The lone aromatic residue in this binding site is a phenylalanine at the very end of the target sequence, joining a surface of helices and loops. The target is a DUF1488 domain-containing protein from the Rhizobium/Agrobacterium group, and the binder is a nanobody. Every structure and binding verdict here is predicted from a model, not measured.

Target: MTVSFPNAARSYDETKQRIRFLGHDGMFEVKFFLNIEALGLDRPVRDLSEADYLKAFDAMRAKILKVAERLYKSRGGNAVNLESSDF

Starting nanobody: QVQLVESGGGLVQPRGSLRLSCAASGFISNIPLMSWYRQAPGKEREMVSTIWILDGDTNYSDSVKGRFTISRDNAKNTVYLHMNSLKPEDTAVYYCNAARLASSPWGQGTQVTVSS

Structure prediction before any mutation:
């Protein structure tokens, strides 16, 4: 059971305060969700934009994807949540 | 862990200048963004300036734009805030902050006082 991330697309869900990104296990799509608290942008919310969250994600992408892969291997399923405690 | 140490604060006359430093030490790899915040007595902590470490992209609050400049020295793991044309309204404790996965360390702060 392995996941790859050939598509670098990601999106910010303001309502749920998380970033969505996708991986693939062969033909199967796997959804990943990163709580924005894990980005370490501990500032008043009014000082942070969607662009800030996405830029921080992109800057730390390699490490985020490594943790996402590890969690997928241990949890399985078609949706995996990444929280601050997972880092 | 990352430790942030601010320095360079002090007492300065209006229209004067100061340079603040924020030195990062410890496990400092993968800090994508560093920022200066300030907090005046009785007010909320507010953003002053941010810098993206890899590409050097910067942002400033409207209250300091044109007077303050943030810069970085990646070889020294240090971020600077060059403050010019200082006003009494700039009096505050200035804090450095770093963005990291699962943490957002803050420095202890450095006092800037602009006399009238």
């Amino acid at each position: 059971m392995t996941v790859s991330f050939p598509n670098a697309a990601r999106s910010y869900d303001e309502t749920k305060q998380r970033i969505r990104f996708l991986g693939h296990d062969g033909m199967f799509e796997v959804k990943f969700f990163l709580n924005i608290e894990a980005l370490g942008l501990d500032r008043p919310v009014r000082d942070l934009s969607e662009a800030d969250y996405l830029k921080a994600f992109d800057a730390m992408r390699a490490k985020i994807l490594k943790v996402a892969e590890r969690l997928y291997k241990s949890r399985g399923g078609n949706a995996v949540n990444l929280e601050s405690s997972d880092f | 862990q990352v430790q942030l140490v601010e320095s360079g604060g002090g007492l300065v006359q209006p229209r004067g200048s100061l340079r603040l430093s924020c030195a990062a030490s410890g496990f400092i790899s993968n800090i994508p963004l560093m920022s200066w915040y300030r907090q005046a007595p009785g007010k909320e902590r507010e953003m002053v300036s941010t810098i993206w470490i890899l590409d050097g992209d910067t942002n400033y609050s409207d209250s300091v734009k044109g007077r303050f400049t943030i810069s970085r020295d990646n070889a020294k793991n240090t971020v600077y805030l060059h403050m010019n044309s200082l006003k009494p309204e700039d009096t505050a404790v200035y804090y450095c902050n770093a963005a990291r996965l699962a943490s957002s360390p803050w420095g202890q702060g450095t006092q800037v006082t602009v006399s009238s």

Numbering runs sequentially along each chain, with no antibody scheme. Each candidate makes substitutions in the parent, the best nanobody so far.

## Candidate 1: CDR2 and CDR3

Q: What is the predicted effect of Trp52 to Gln plus Ala99 to Gln?

A: Negative, strongly so. In the parent, Trp52 lies against the target's Asp52, Lys55 and Ala56, while Ala99 meets target Leu41. Both positions turn more polar, and the model finds no reliable pose. Either substitution could be responsible.

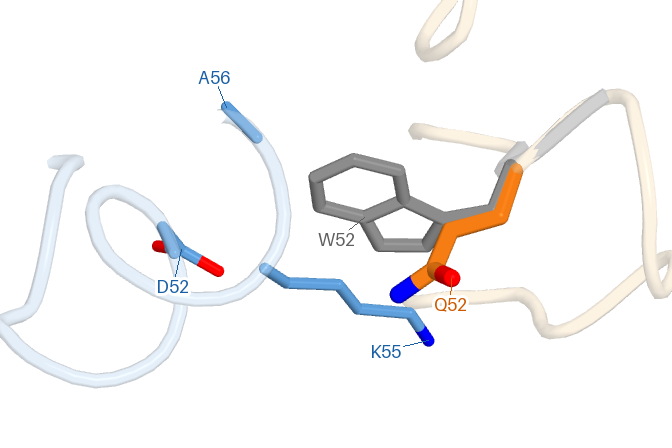
Trp52 to Gln, overlaid on the parent's pose near target Asp52, Lys55 and Ala56, with the old side chain gray, the new one orange and target residues blue. These views use one predicted model apiece and draw its polar contacts as dashes; a bond that most other predictions lack is treated as absent in the text.

## Candidate 2: CDR1 and CDR3

Q: If built, would a candidate with Leu33 to Val and Leu101 to Glu outbind the parent?

A: Probably not; it is predicted to fall far short. Leu33 only grazes target Leu41, but Leu101 nestles among the target's Met60, Lys63, Ile64 and Phe87. No dependable pose emerges. Putting a charge in that largely greasy patch is the likelier cause, though it is not tested alone.

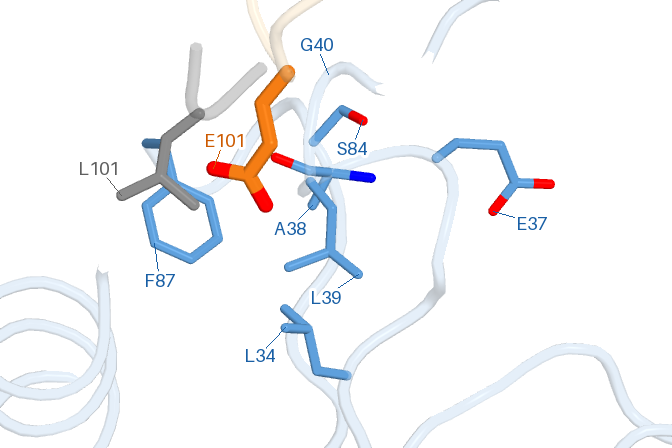
Leu101 to Glu, overlaid on the parent's pose near target Ala38, Leu39, Ser84 and Phe87.

## Candidate 3: position 99

Q: How would Ala99 to Arg change the interaction?

A: It is predicted to weaken it greatly. The alanine rests on target Leu41, and the arginine, placed right beside the nanobody's own Arg100, yields no trustworthy pose. That leaves no new contacts to explain the result.

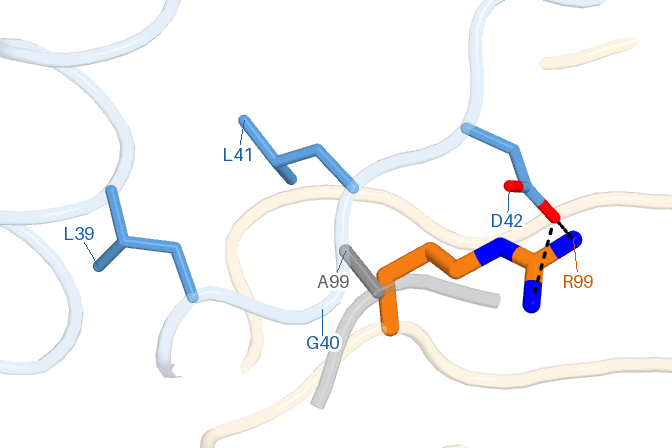
Ala99 to Arg, near target Leu39, Gly40, Leu41 and Asp42.

## Candidate 4: position 100

Q: Is Arg100 to Ala predicted to improve on the parent?

A: Yes, an improvement, and it is carried forward. Arg100 sits close to the target's Lys63, positive against positive. Alanine merely brushes target Ala38, Leu39, Gly40 and Met60, so the gain probably comes from relieving repulsion.

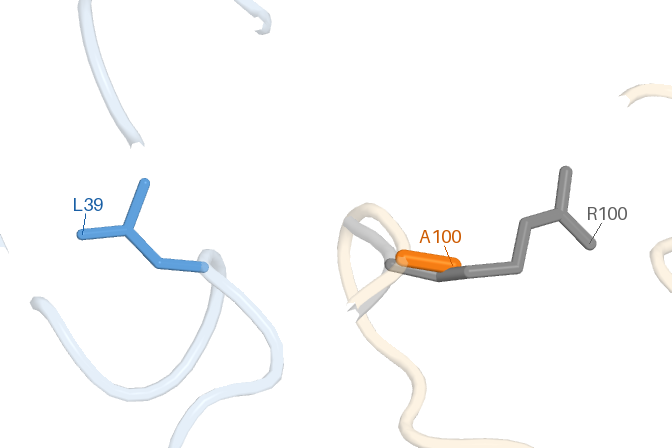
Arg100 to Ala, beside target Leu39.

## Candidate 5: positions 102 and 103

Q: What is the predicted effect of Ala102 to Gly with Ser103 to Gly?

A: Positive, and both are kept. Position 102 retains its backbone hydrogen bond to target Ala38 but stops leaning on Ser84 and Phe87, while 103 loses a faint touch on target Gly40. Elsewhere, the nanobody's Met47 reaches target Val45, Trp52 takes over from Ala99 against target Leu41, and Asp57 switches its salt bridge from target Lys55 to Arg46. A more flexible CDR3 may let the nanobody settle differently.

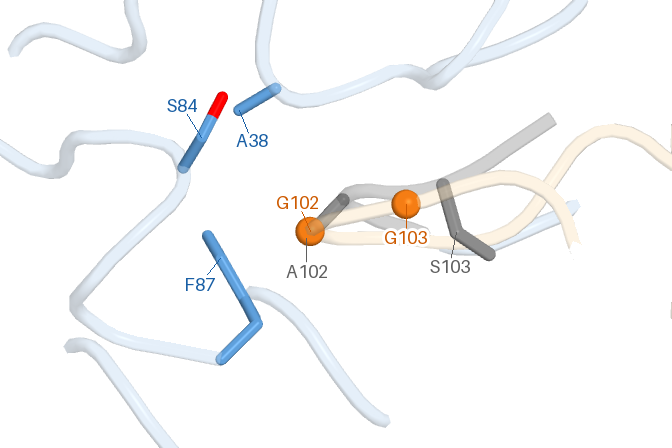
Ala102 to Gly and Ser103 to Gly, near target Ala38, Ser84 and Phe87.

## Candidate 6: CDR2 and CDR3

Q: Would Trp52 to Phe plus Ala100 to Arg beat the parent?

A: Probably not; predicted binding is far worse. The smaller ring still meets target Asp52 and Lys55 but lets go of Leu41 and Ala56. Arg100, already disfavored once, makes only glancing contacts, and the nanobody's Ser104 loses its hydrogen bond to target Gly40. Both substitutions may contribute.

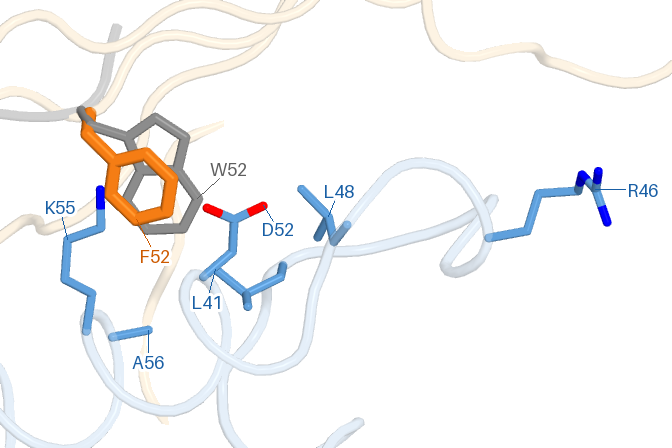
Trp52 to Phe, near target Leu41, Asp52, Lys55 and Ala56.

## Candidate 7: CDR1 and CDR2

Q: How would Leu33 to Phe and Asn59 to Asp change the interaction?

A: They are expected to weaken it. Phe33 meets target Leu41 as leucine does, and Asp59 turns a hydrogen bond with target Arg46 into a salt bridge. However, Trp52 comes away from target Leu41 and Ala56, and that lost packing may outweigh the charge pair.

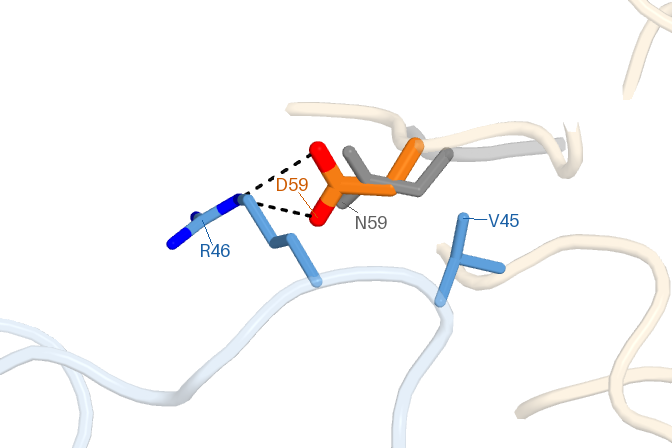
Asn59 to Asp, beside target Val45 and Arg46.

## Candidate 8: position 102

Q: Does the model rate Gly102 to Thr an improvement?

A: No, a step backward. Threonine reaches target Phe87 but gives up the backbone hydrogen bond to Ala38, and the neighboring Leu101 slips off target Leu39. Glycine and alanine both make that bond, so a branched side chain may be too bulky here.

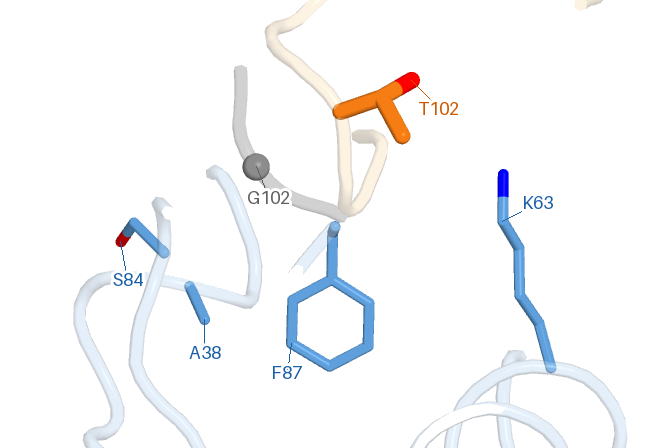
Gly102 to Thr, near target Ala38, Ser84 and Phe87.

## Candidate 9: CDR1 and CDR2

Q: What is the predicted effect of Asn30 to Gly with Asn59 to Arg?

A: Neutral, so the parent stays. Position 30 skims target Ala59 and Met60 either way. Arg59 leaves target Val45 and Arg46 for a salt bridge with target Asp52. The pose shifts, with the nanobody's Tyr37, Asp57 and Ala99 gaining contacts while Met47 and Trp52 lose some, apparently an even trade.

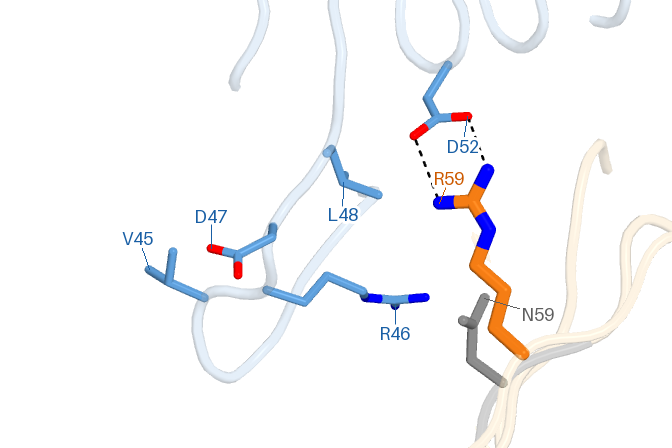
Asn59 to Arg, near target Val45, Arg46 and Asp52.

## Candidate 10: position 54

Q: If built, would Leu54 to Asp outbind the parent?

A: Probably not; they are predicted to be even. Leucine only grazes target Ala59, and aspartate finds no lasting partner. Trp52 loses touch with target Leu41, at no evident cost.

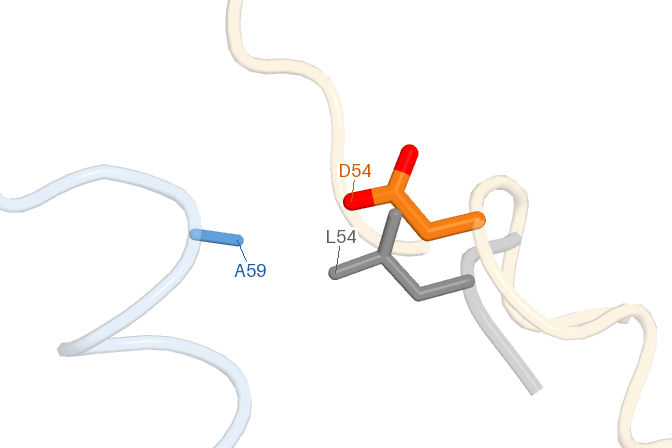
Leu54 to Asp, near target Ala59.

## Candidate 11: position 99

Q: How would Ala99 to Arg change the interaction in the current parent?

A: It is predicted to strengthen it, and the substitution is kept. Alanine hardly reaches the target's loop. Arginine lies along target Gly40, Leu41 and Leu48, hydrogen-bonds to the Arg43 backbone and forms a salt bridge with Asp47. The pose shifts, bringing the nanobody's Ser29 to target Lys63 while Leu33 and Met47 lose packing.

The same substitution fares badly in candidate 3. This parent lacks the adjacent Arg100 and has glycines at 102 and 103, and either difference could let the long side chain settle.

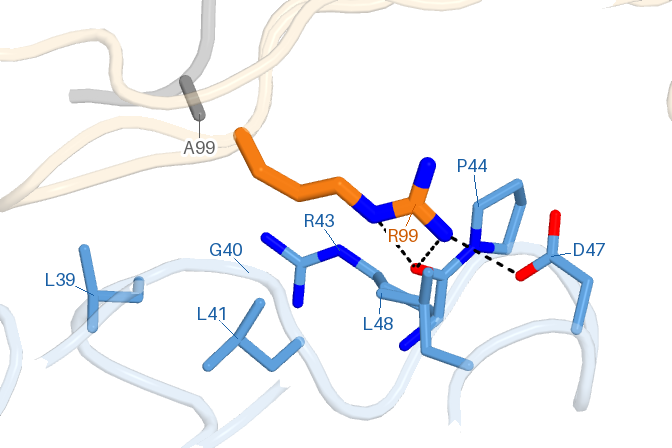
Ala99 to Arg, near target Gly40, Leu41, Arg43, Asp47 and Leu48.

## Candidate 12: position 54

Q: Is Leu54 to Ala predicted to be an improvement?

A: No, roughly equal. Leucine now rests against target Ala59, and alanine gives up that contact, which seems to count for little.

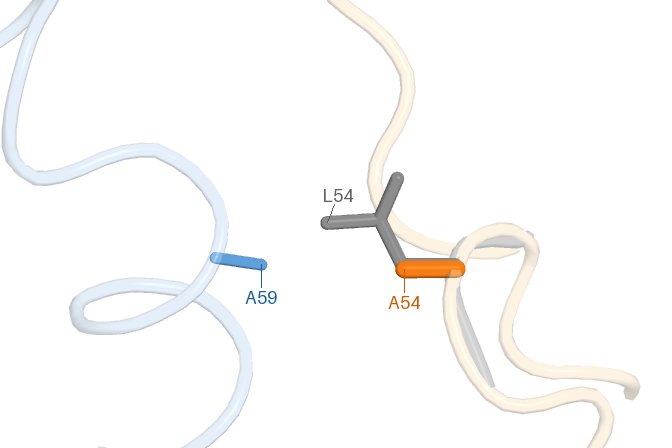
Leu54 to Ala, near target Ala59.

## Candidate 13: positions 28 and 32

Q: What is the predicted effect of Ile28 to Val plus Pro32 to Ile?

A: Positive, and both join the parent. Position 28 has no stable partner before or after, and Ile32 covers the same target Leu39, Ala56 and Met60 as proline. Nearby, the Ser29 backbone and Asn30 gain hydrogen bonds to target Lys63, while Arg99 trades target Leu48 for Val45. Replacing a rigid proline may let CDR1 fit better, but the substitutions are not tested separately.

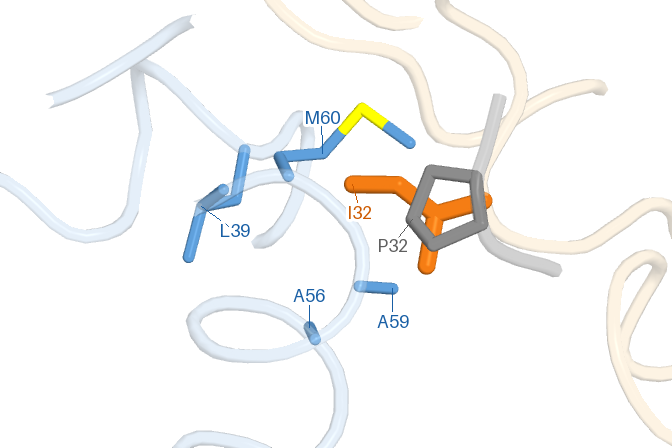
Pro32 to Ile, near target Leu39, Ala56, Ala59 and Met60.

## Candidate 14: CDR2 and CDR3

Q: Would Asp57 to Thr with Gly102 to Ala beat the parent?

A: Probably not; the model has them level. Thr57 offers target Lys55 a hydrogen bond in place of a salt bridge. Ala102 keeps the backbone bond to target Ala38 but drops the one to Ser84. Retaining those partners in part appears to be enough.

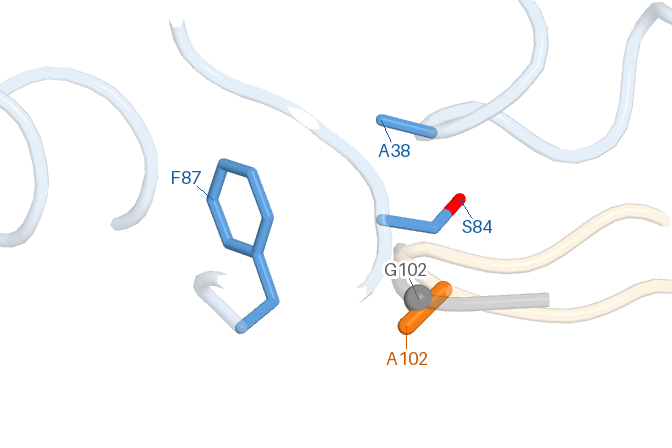
Gly102 to Ala, near target Ala38, Ser84 and Phe87.

## Candidate 15: position 99

Q: How would Arg99 to Trp change the interaction?

A: It is expected to weaken it sharply. In this parent, arginine hydrogen-bonds to the backbone of target Gly40, Arg43 and Pro44, despite the like charge of Arg43. Tryptophan lies against target Leu41 and Leu48 but makes none of those bonds, suggesting that bulk cannot replace arginine's hydrogen-bond donors.

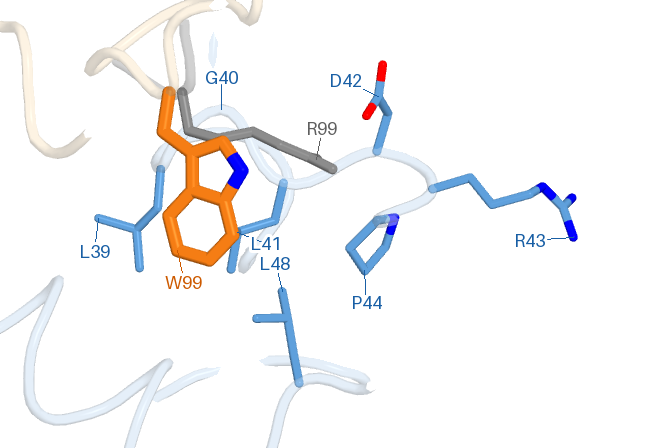
Arg99 to Trp, near target Gly40, Leu41, Arg43, Pro44 and Leu48.

## Candidate 16: position 103

Q: Is Gly103 to Ser predicted to improve on the parent?

A: No, about the same. Both residues just brush target Gly40, and Gly102 loses its bond to target Ser84 without a clear penalty. Glycine seems optional at 103 in this parent.

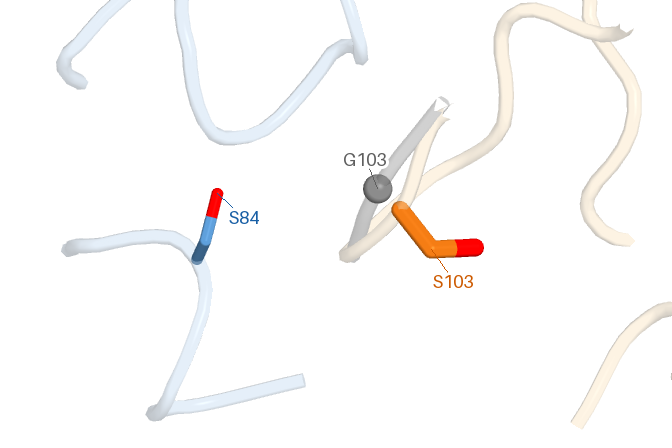
Gly103 to Ser, near target Ser84.

## Candidate 17: CDR2 and CDR3

Q: What is the predicted effect of Leu54 to Met with Ala100 to Trp?

A: Negative, by a wide margin. Met54 gains a firmer contact with target Ala59, but Trp100 forfeits alanine's backbone hydrogen bond to target Gly40. Next door, Arg99 gains a salt bridge to target Asp47 yet comes off Leu41 and Val45. Since position 54 tolerates other substitutions, the bulky tryptophan is the likelier cause.

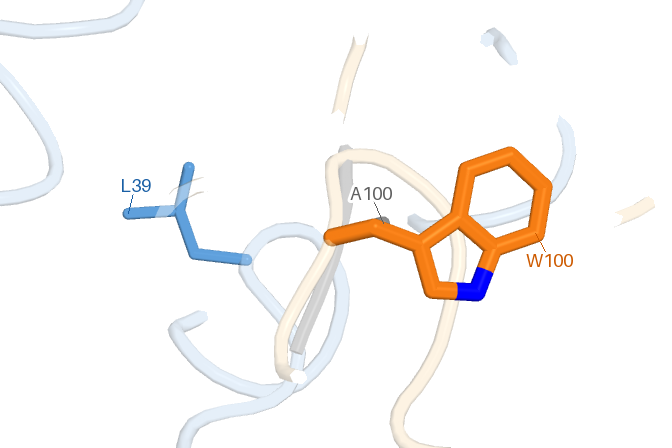
Ala100 to Trp, beside target Leu39.

## What this target wants

The best design is candidate 13, with a confidently modelled interface and far better predicted binding than the start. It carries Ile28 to Val, Pro32 to Ile, Ala99 to Arg, Arg100 to Ala, Ala102 to Gly and Ser103 to Gly.

Final nanobody: QVQLVESGGGLVQPRGSLRLSCAASGFVSNIILMSWYRQAPGKEREMVSTIWILDGDTNYSDSVKGRFTISRDNAKNTVYLHMNSLKPEDTAVYYCNARALGGSPWGQGTQVTVSS

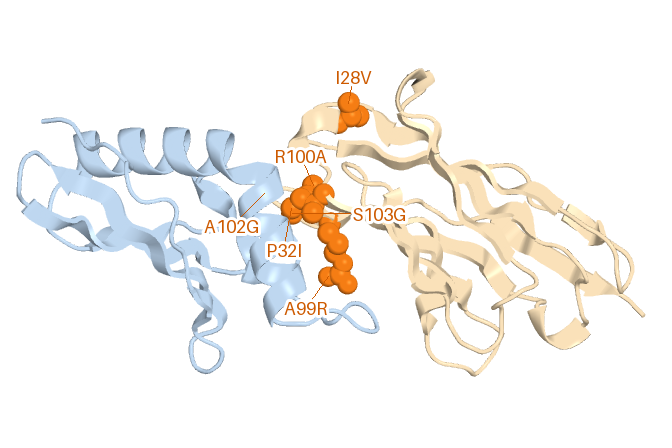
The final complex, with the target pale blue, the nanobody pale orange and side chains that differ from the start as orange spheres.

The predictions favor hydrophobic side chains against the target's helices: Leu101 at target Met60, Lys63 and Phe87, Ile32 at target Leu39, Ala56 and Met60, and Trp52 across target Leu48, Asp52, Lys55 and Ala56. Polar partners complete the interface, with the nanobody's Ser29 and Asn30 meeting target Lys63, Asp55 and Asp57 meeting target Lys55, and Asp62 meeting target Arg46.

Along the target's loop, they favor backbone hydrogen bonds from Arg99, in a CDR3 with alanine at 100 and a small residue at 102. Nanobody positions 54 and 103 look forgiving. The models argue against arginine at 100, tryptophan at 99 and threonine at 102. On weaker evidence from paired substitutions, they also discourage tryptophan at 100, an acid at 101 and a smaller side chain at 52.